Interviewer: The target is a TetR family transcriptional regulator from Marinomonas: MQSETTTSLNQPIKPRRGRPKKQPNDSLDTKEALLRAGMLMLTESGFTLSGIDPILKSVGVPKGSFYHYFTSKEAFGLAVLERYRRYFEAKLDCFLLDDSFSPLERLQRFAHDAQEGIVHHEFKRGCLVGNLEQESSLLPDVFREQLQRTYQSWQTRVAACLLESQKLGEIHLHDGIEEASQAFWIGWEGAVHRARLVKSTQPLSLFMKFFIQAIQVKTH

The starting nanobody, numbered sequentially, is: EVQLVESGGGLVEAGGSLRLSCVASGLTFRIQAMAWFRQVPGQEREFVSHIDKFDGDTYYADSVKGRFTISRDNAKNAMYLQMNELKPDDTAVYYCAAWDDAFLAPYRPENYAFWGQGTQVTVSS

Designer: All structures and binding effects discussed here are predicted, not measured.

Interviewer: The binder's Phe54, in CDR2, lies against the target's Tyr87, Ala90, Lys91, Cys94 and Phe95. What does Phe54→Trp do?

Designer: Predicted affinity is about the same, so the parent, our best design so far, stays. The binder shifts and tryptophan meets the same residues, suggesting that this helical patch accepts a larger ring without rewarding it.

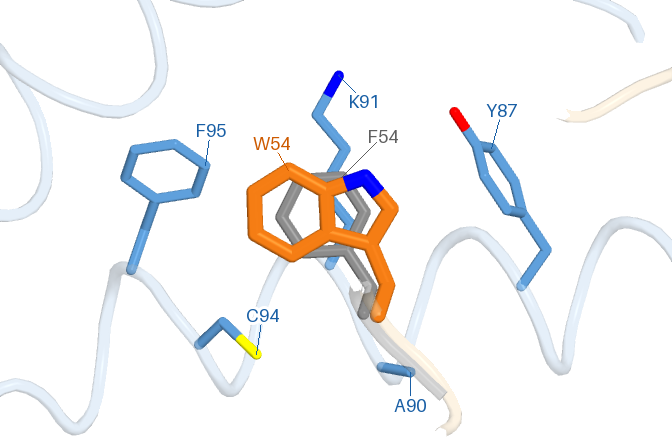
Phe54→Trp beside target Tyr87, Ala90, Lys91, Cys94 and Phe95, with the old side chain gray, the new one orange and target residues blue. Dashes in these pictures mark polar contacts in a single prediction; some don't hold up in repeat predictions, and the text doesn't count them.

Interviewer: In CDR3, Asp101 touches target His121 and forms a salt bridge with Arg125, while binder Tyr107 rests against target Asp29. What about Asp101→Glu/Tyr107→Phe?

Designer: The variant underperforms in silico and is dropped. Glu101 keeps the salt bridge and hydrogen-bonds to His121, but the pose moves and Phe107 only grazes Asp29. The longer acid or the missing hydroxyl could be responsible.

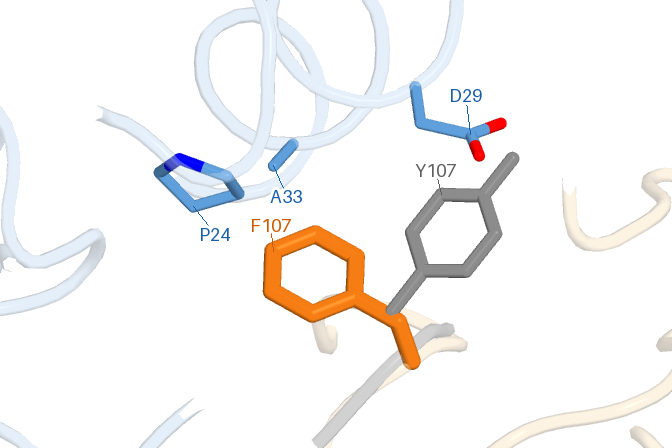
Tyr107→Phe with target Pro24, Asp29 and Ala33.

Interviewer: And Arg108→Ile, at a CDR3 position that just brushes target Val59?

Designer: The predicted effect is neutral, and the parent stands. Isoleucine finds no lasting contact, so there is probably little to lose or gain in this exchange.

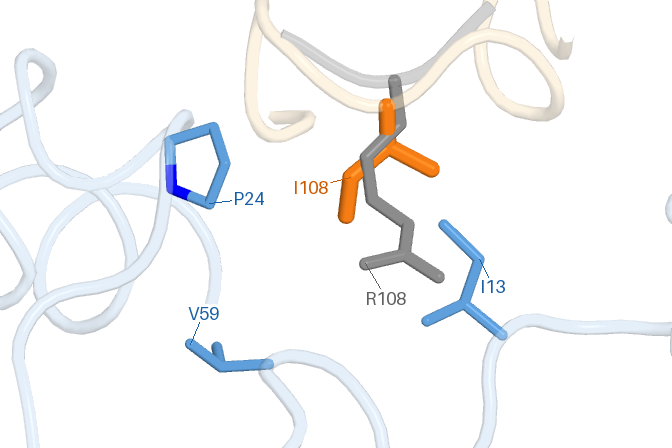
Arg108→Ile with target Ile13, Pro24 and Val59.

Interviewer: Tyr59→Arg/Tyr107→Thr replaces a CDR2 tyrosine hydrogen-bonded to target Glu32, plus the ring beside target Asp29. How does it fare?

Designer: It comes out level in silico and is not kept. In a shifted pose, Arg59 forms salt bridges with both acids. That gain may be offset because Thr107 loses contact and like charges approach: Arg59 nears target Arg36, and binder Asp57 nears Glu32.

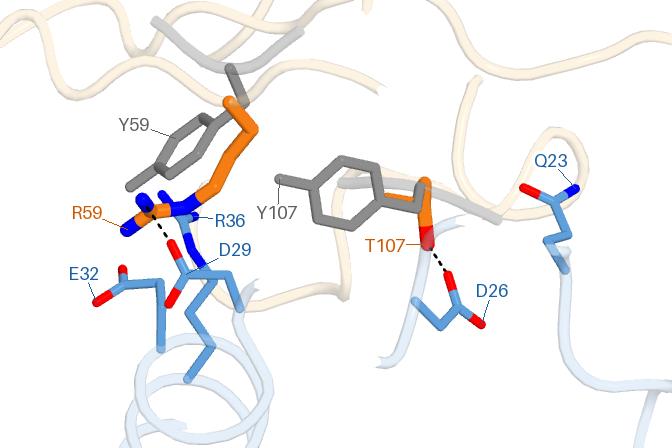
Tyr59→Arg/Tyr107→Thr with target Asp26, Asp29, Glu32 and Arg36.

Interviewer: In CDR1, Phe29 leans on target Glu116. What happens with Phe29→Gln?

Designer: Predicted affinity holds steady, leaving the parent in place. Glutamine hardly reaches Glu116, which suggests that the ring's contact with this acid contributes little.

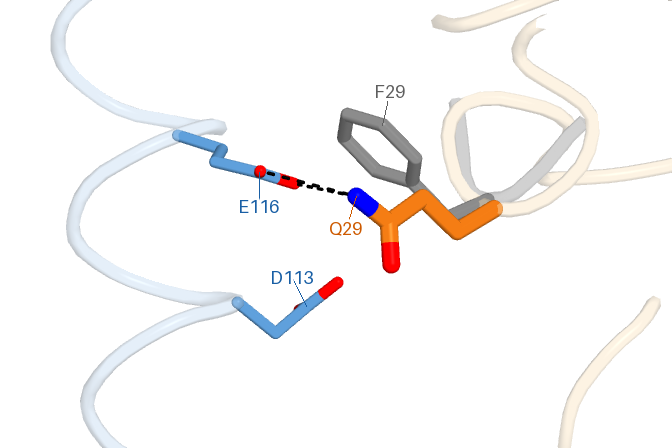
Phe29→Gln with target Asp113 and Glu116.

Interviewer: Asp100 in CDR3 hydrogen-bonds to target His120. What if Asp100→Asn/Tyr107→Phe changes it along with the tyrosine next to target Asp29?

Designer: There is no appreciable predicted change, and neither is adopted. The pose adjusts, Asn100 preserves the hydrogen bond, and Phe107 touches target Asp29 and Ala33. Position 100 seems not to need a charge. Phenylalanine being tolerated here also casts suspicion on Glu101 in the earlier pair, without proving it.

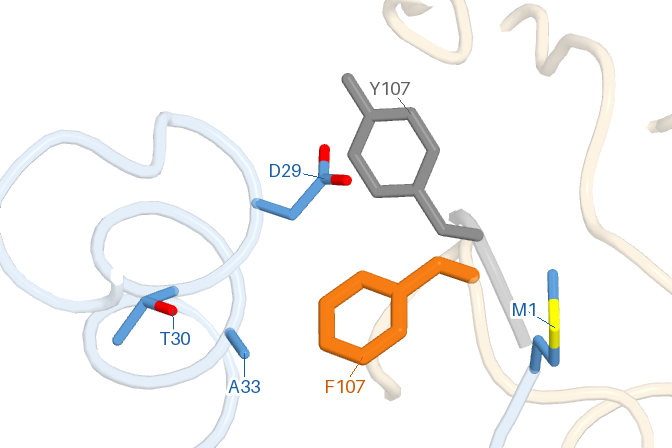
Tyr107→Phe with target Asp29, Thr30 and Ala33.

Interviewer: Asp101→Tyr alone replaces the binder's acid next to target His121 and Arg125. What follows?

Designer: Predicted affinity falls, so aspartate stays. Tyrosine lies against both residues but cannot form the salt bridge, and binder Tyr107 loses target Asp29. Charge probably matters here, and the glutamate variant hints that length does too.

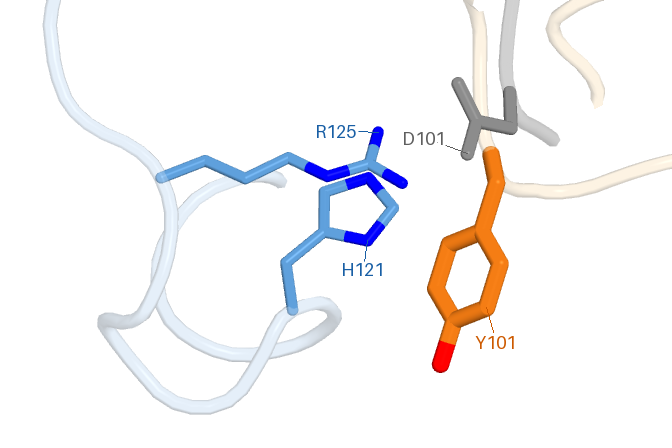
Asp101→Tyr with target His121 and Arg125.

Interviewer: Pro106 in CDR3 makes only glancing contact with target Arg36. What does Pro106→Glu bring?

Designer: A tie in silico, so proline remains. Glutamate skims target Ser58, and binder Tyr107 slides from target Asp29 to Leu28 as the pose changes. The new charge apparently finds no useful partner.

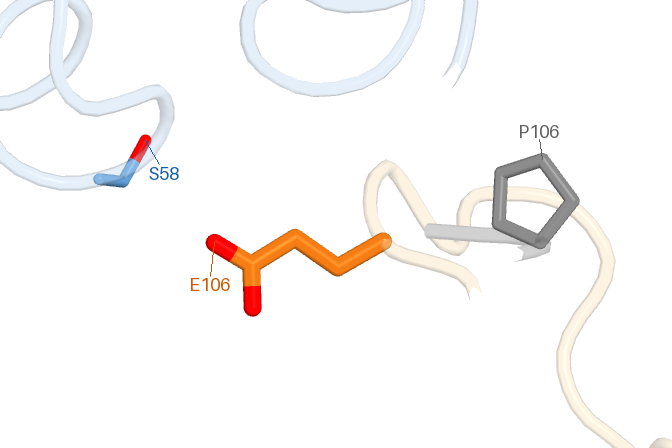
Pro106→Glu near target Ser58, with the old binder laid onto the new pose.

Interviewer: Phe103 in CDR3 sits among target Met39, Leu40, Thr43, Tyr84 and Tyr87. And Phe103→Glu?

Designer: Predicted affinity decreases sharply, and the variant is discarded. No reliable binding arrangement emerges, so its contacts are unknown. The likely cause is putting a carboxylate, which is costly to strip of water, where a ring fills a largely hydrophobic pocket.

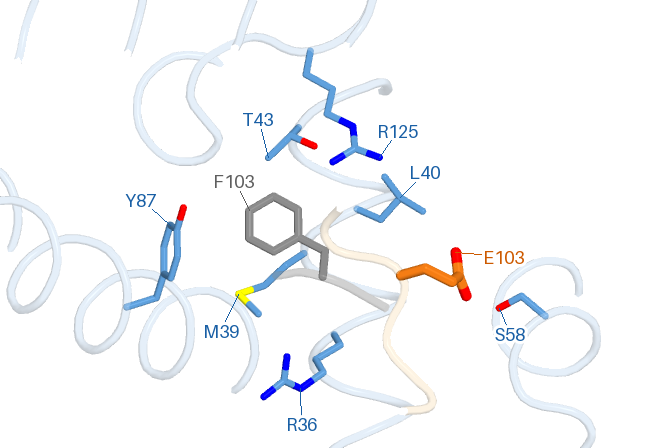
Phe103→Glu laid onto the parent's pose, with target Met39, Leu40, Thr43 and Tyr87.

Interviewer: Asp57 in CDR2 forms a salt bridge with target Arg86. How does Asp57→Tyr compare?

Designer: It outperforms the parent in silico and takes its place. Tyr57 gives up the bridge, hydrogen-bonds to target Asp29 and lies against Glu32. The binder resettles, its Tyr59 moving from Glu32 to Asp29 and its Tyr107 leaving Asp29. A neutral hydrogen-bond donor plausibly suits this acidic stretch better than another acid.

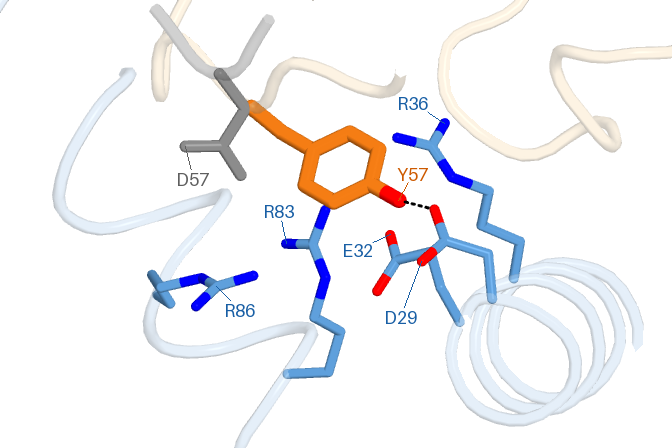
Asp57→Tyr with target Asp29, Glu32, Arg36, Arg83 and Arg86.

Interviewer: In this parent, Tyr59 touches target Asp29, and Ala105 in CDR3 has no stable partner. What about Tyr59→Thr/Ala105→Gln?

Designer: Predicted affinity rises, and both substitutions carry forward. Gln105 nestles against target Ala33 and hydrogen-bonds to its backbone. In the altered pose, target Leu28 meets binder Phe47 and, faintly, Thr59, while binder Asp100 loses a backbone hydrogen bond to target His120. Glutamine's reach may help, as may the room threonine leaves, but their effects cannot be separated.

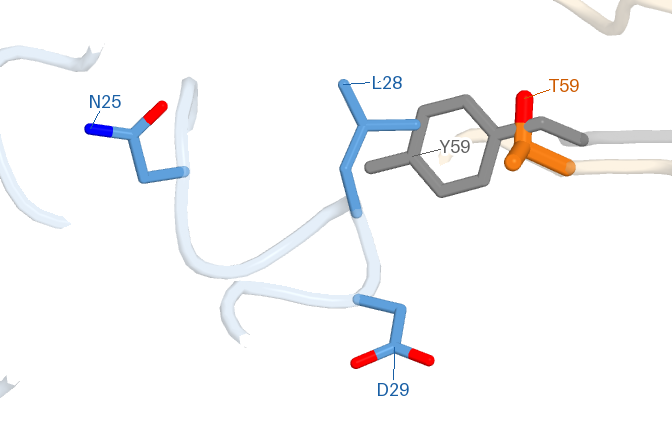
Tyr59→Thr with target Asn25, Leu28 and Asp29.

Interviewer: Binder Phe54 now contacts target Ala90, Lys91, Cys94 and Phe95, and binder Tyr107 contacts target Leu28. What comes of Phe54→Gly/Tyr107→Trp?

Designer: The predicted effect is negative, so the parent is retained. The pose moves, and Trp107 spreads over target Asn25, Asp26, Leu28, Asp29 and Ala33, hydrogen-bonding to the backbone of Asn25 and Asp26. Gly54, however, scarcely reaches Ala90, and binder Asp62 loses target Ser27. Losing the ring at 54 probably outweighs whatever tryptophan adds along the target's loop.

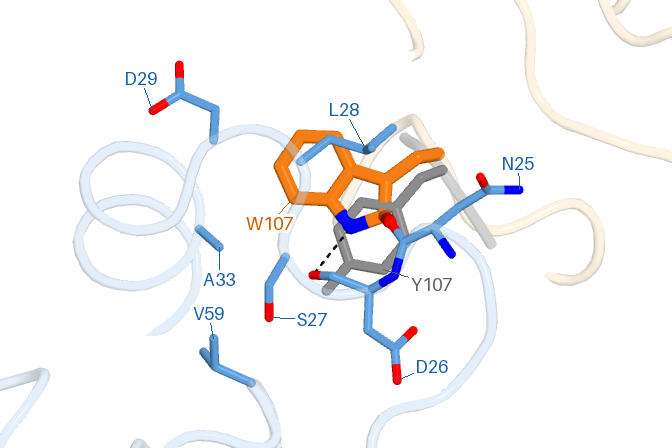
Tyr107→Trp with target Asn25, Asp26, Leu28, Asp29 and Ala33.

Interviewer: Tyr57→Ser/Pro106→Tyr changes the tyrosine at target Asp29 and Glu32, and the proline now resting on target Arg36. What is the result?

Designer: Predicted affinity decreases, and neither is kept. Tyr106 maintains the Arg36 contact, but Ser57 leaves both acids and only brushes target Arg36 and Arg83. Binder Phe47 also loses target Leu28. Serine may be too short to do tyrosine's job, though Tyr106 could share the blame.

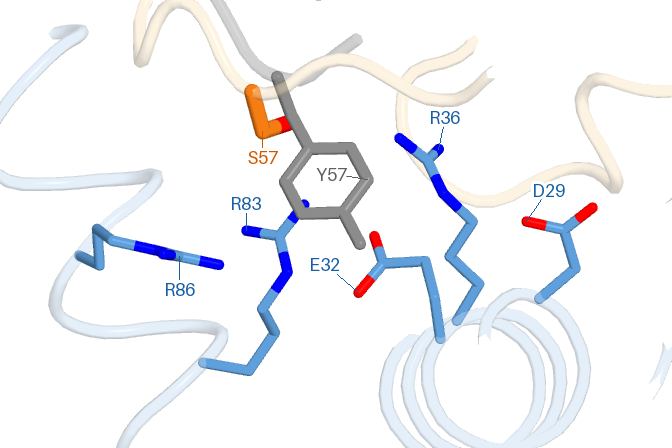
Tyr57→Ser with target Asp29, Glu32, Arg36 and Arg83.

Interviewer: In CDR1, Phe29 still leans on target Glu116, and Gln32 lightly touches target Tyr87. What does Phe29→Ser/Gln32→Arg do?

Designer: Predicted affinity increases, making this the parent. Arg32 forms a salt bridge with target Asp113 despite the nearby positive charge of Lys91, while Ser29 grazes Asp113 and Glu116. As the pose shifts, binder Phe54 regains Tyr87 and binder Asp55 loses a bridge to target Arg86. The new charge pair is a plausible cause, but neither substitution is tested alone.

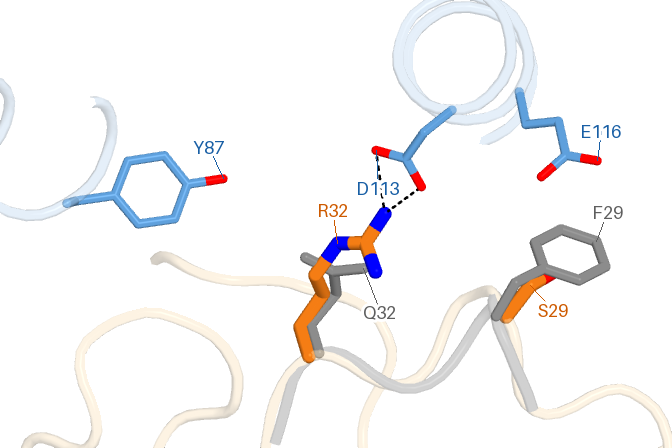
Phe29→Ser/Gln32→Arg with target Tyr87, Asp113 and Glu116.

Interviewer: Which design is best overall?

Designer: The one carrying Phe29→Ser/Gln32→Arg/Asp57→Tyr/Tyr59→Thr/Ala105→Gln. It outperforms the start in silico by a wide margin, and its interface is confidently predicted. Its sequence is: EVQLVESGGGLVEAGGSLRLSCVASGLTSRIRAMAWFRQVPGQEREFVSHIDKFDGYTTYADSVKGRFTISRDNAKNAMYLQMNELKPDDTAVYYCAAWDDAFLQPYRPENYAFWGQGTQVTVSS

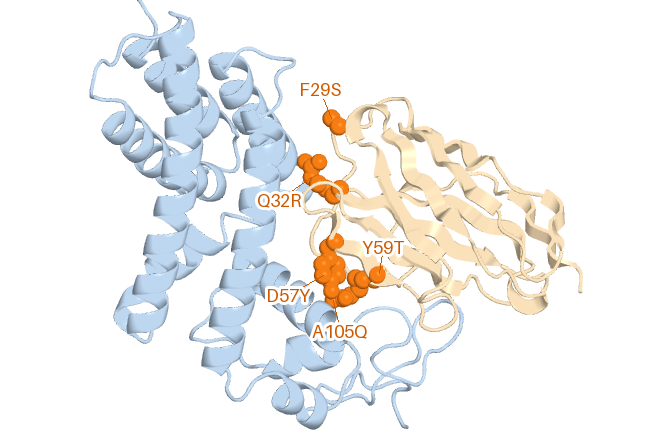
The final complex, with the target pale blue, the binder pale orange and side chains that differ from the start as orange spheres.

Interviewer: What does this target want from a binder?

Designer: The predictions favor aromatic anchors against its helices: binder Phe103 in the pocket around Met39, Leu40 and Tyr84, and phenylalanine or tryptophan at 54 against the patch from Ala90 to Phe95. Around these, binder acids meet target arginines, with Asp52 at Arg36 and Arg83, Asp55 at Arg83, and Asp101 at Arg125, although 52 and 55 are never varied. Position 100 appears content with either aspartate or asparagine bonding to target His120.

They also favor tyrosine at 57 beside target Glu32, Gln105 reaching the target backbone in combination with Thr59, and Arg32 facing target Asp113 in combination with Ser29. They argue against an acid at 103 or replacing Asp101 and, less certainly, against very small residues at 54 and 57. Extra contacts at the rim seem a poor trade for an anchor.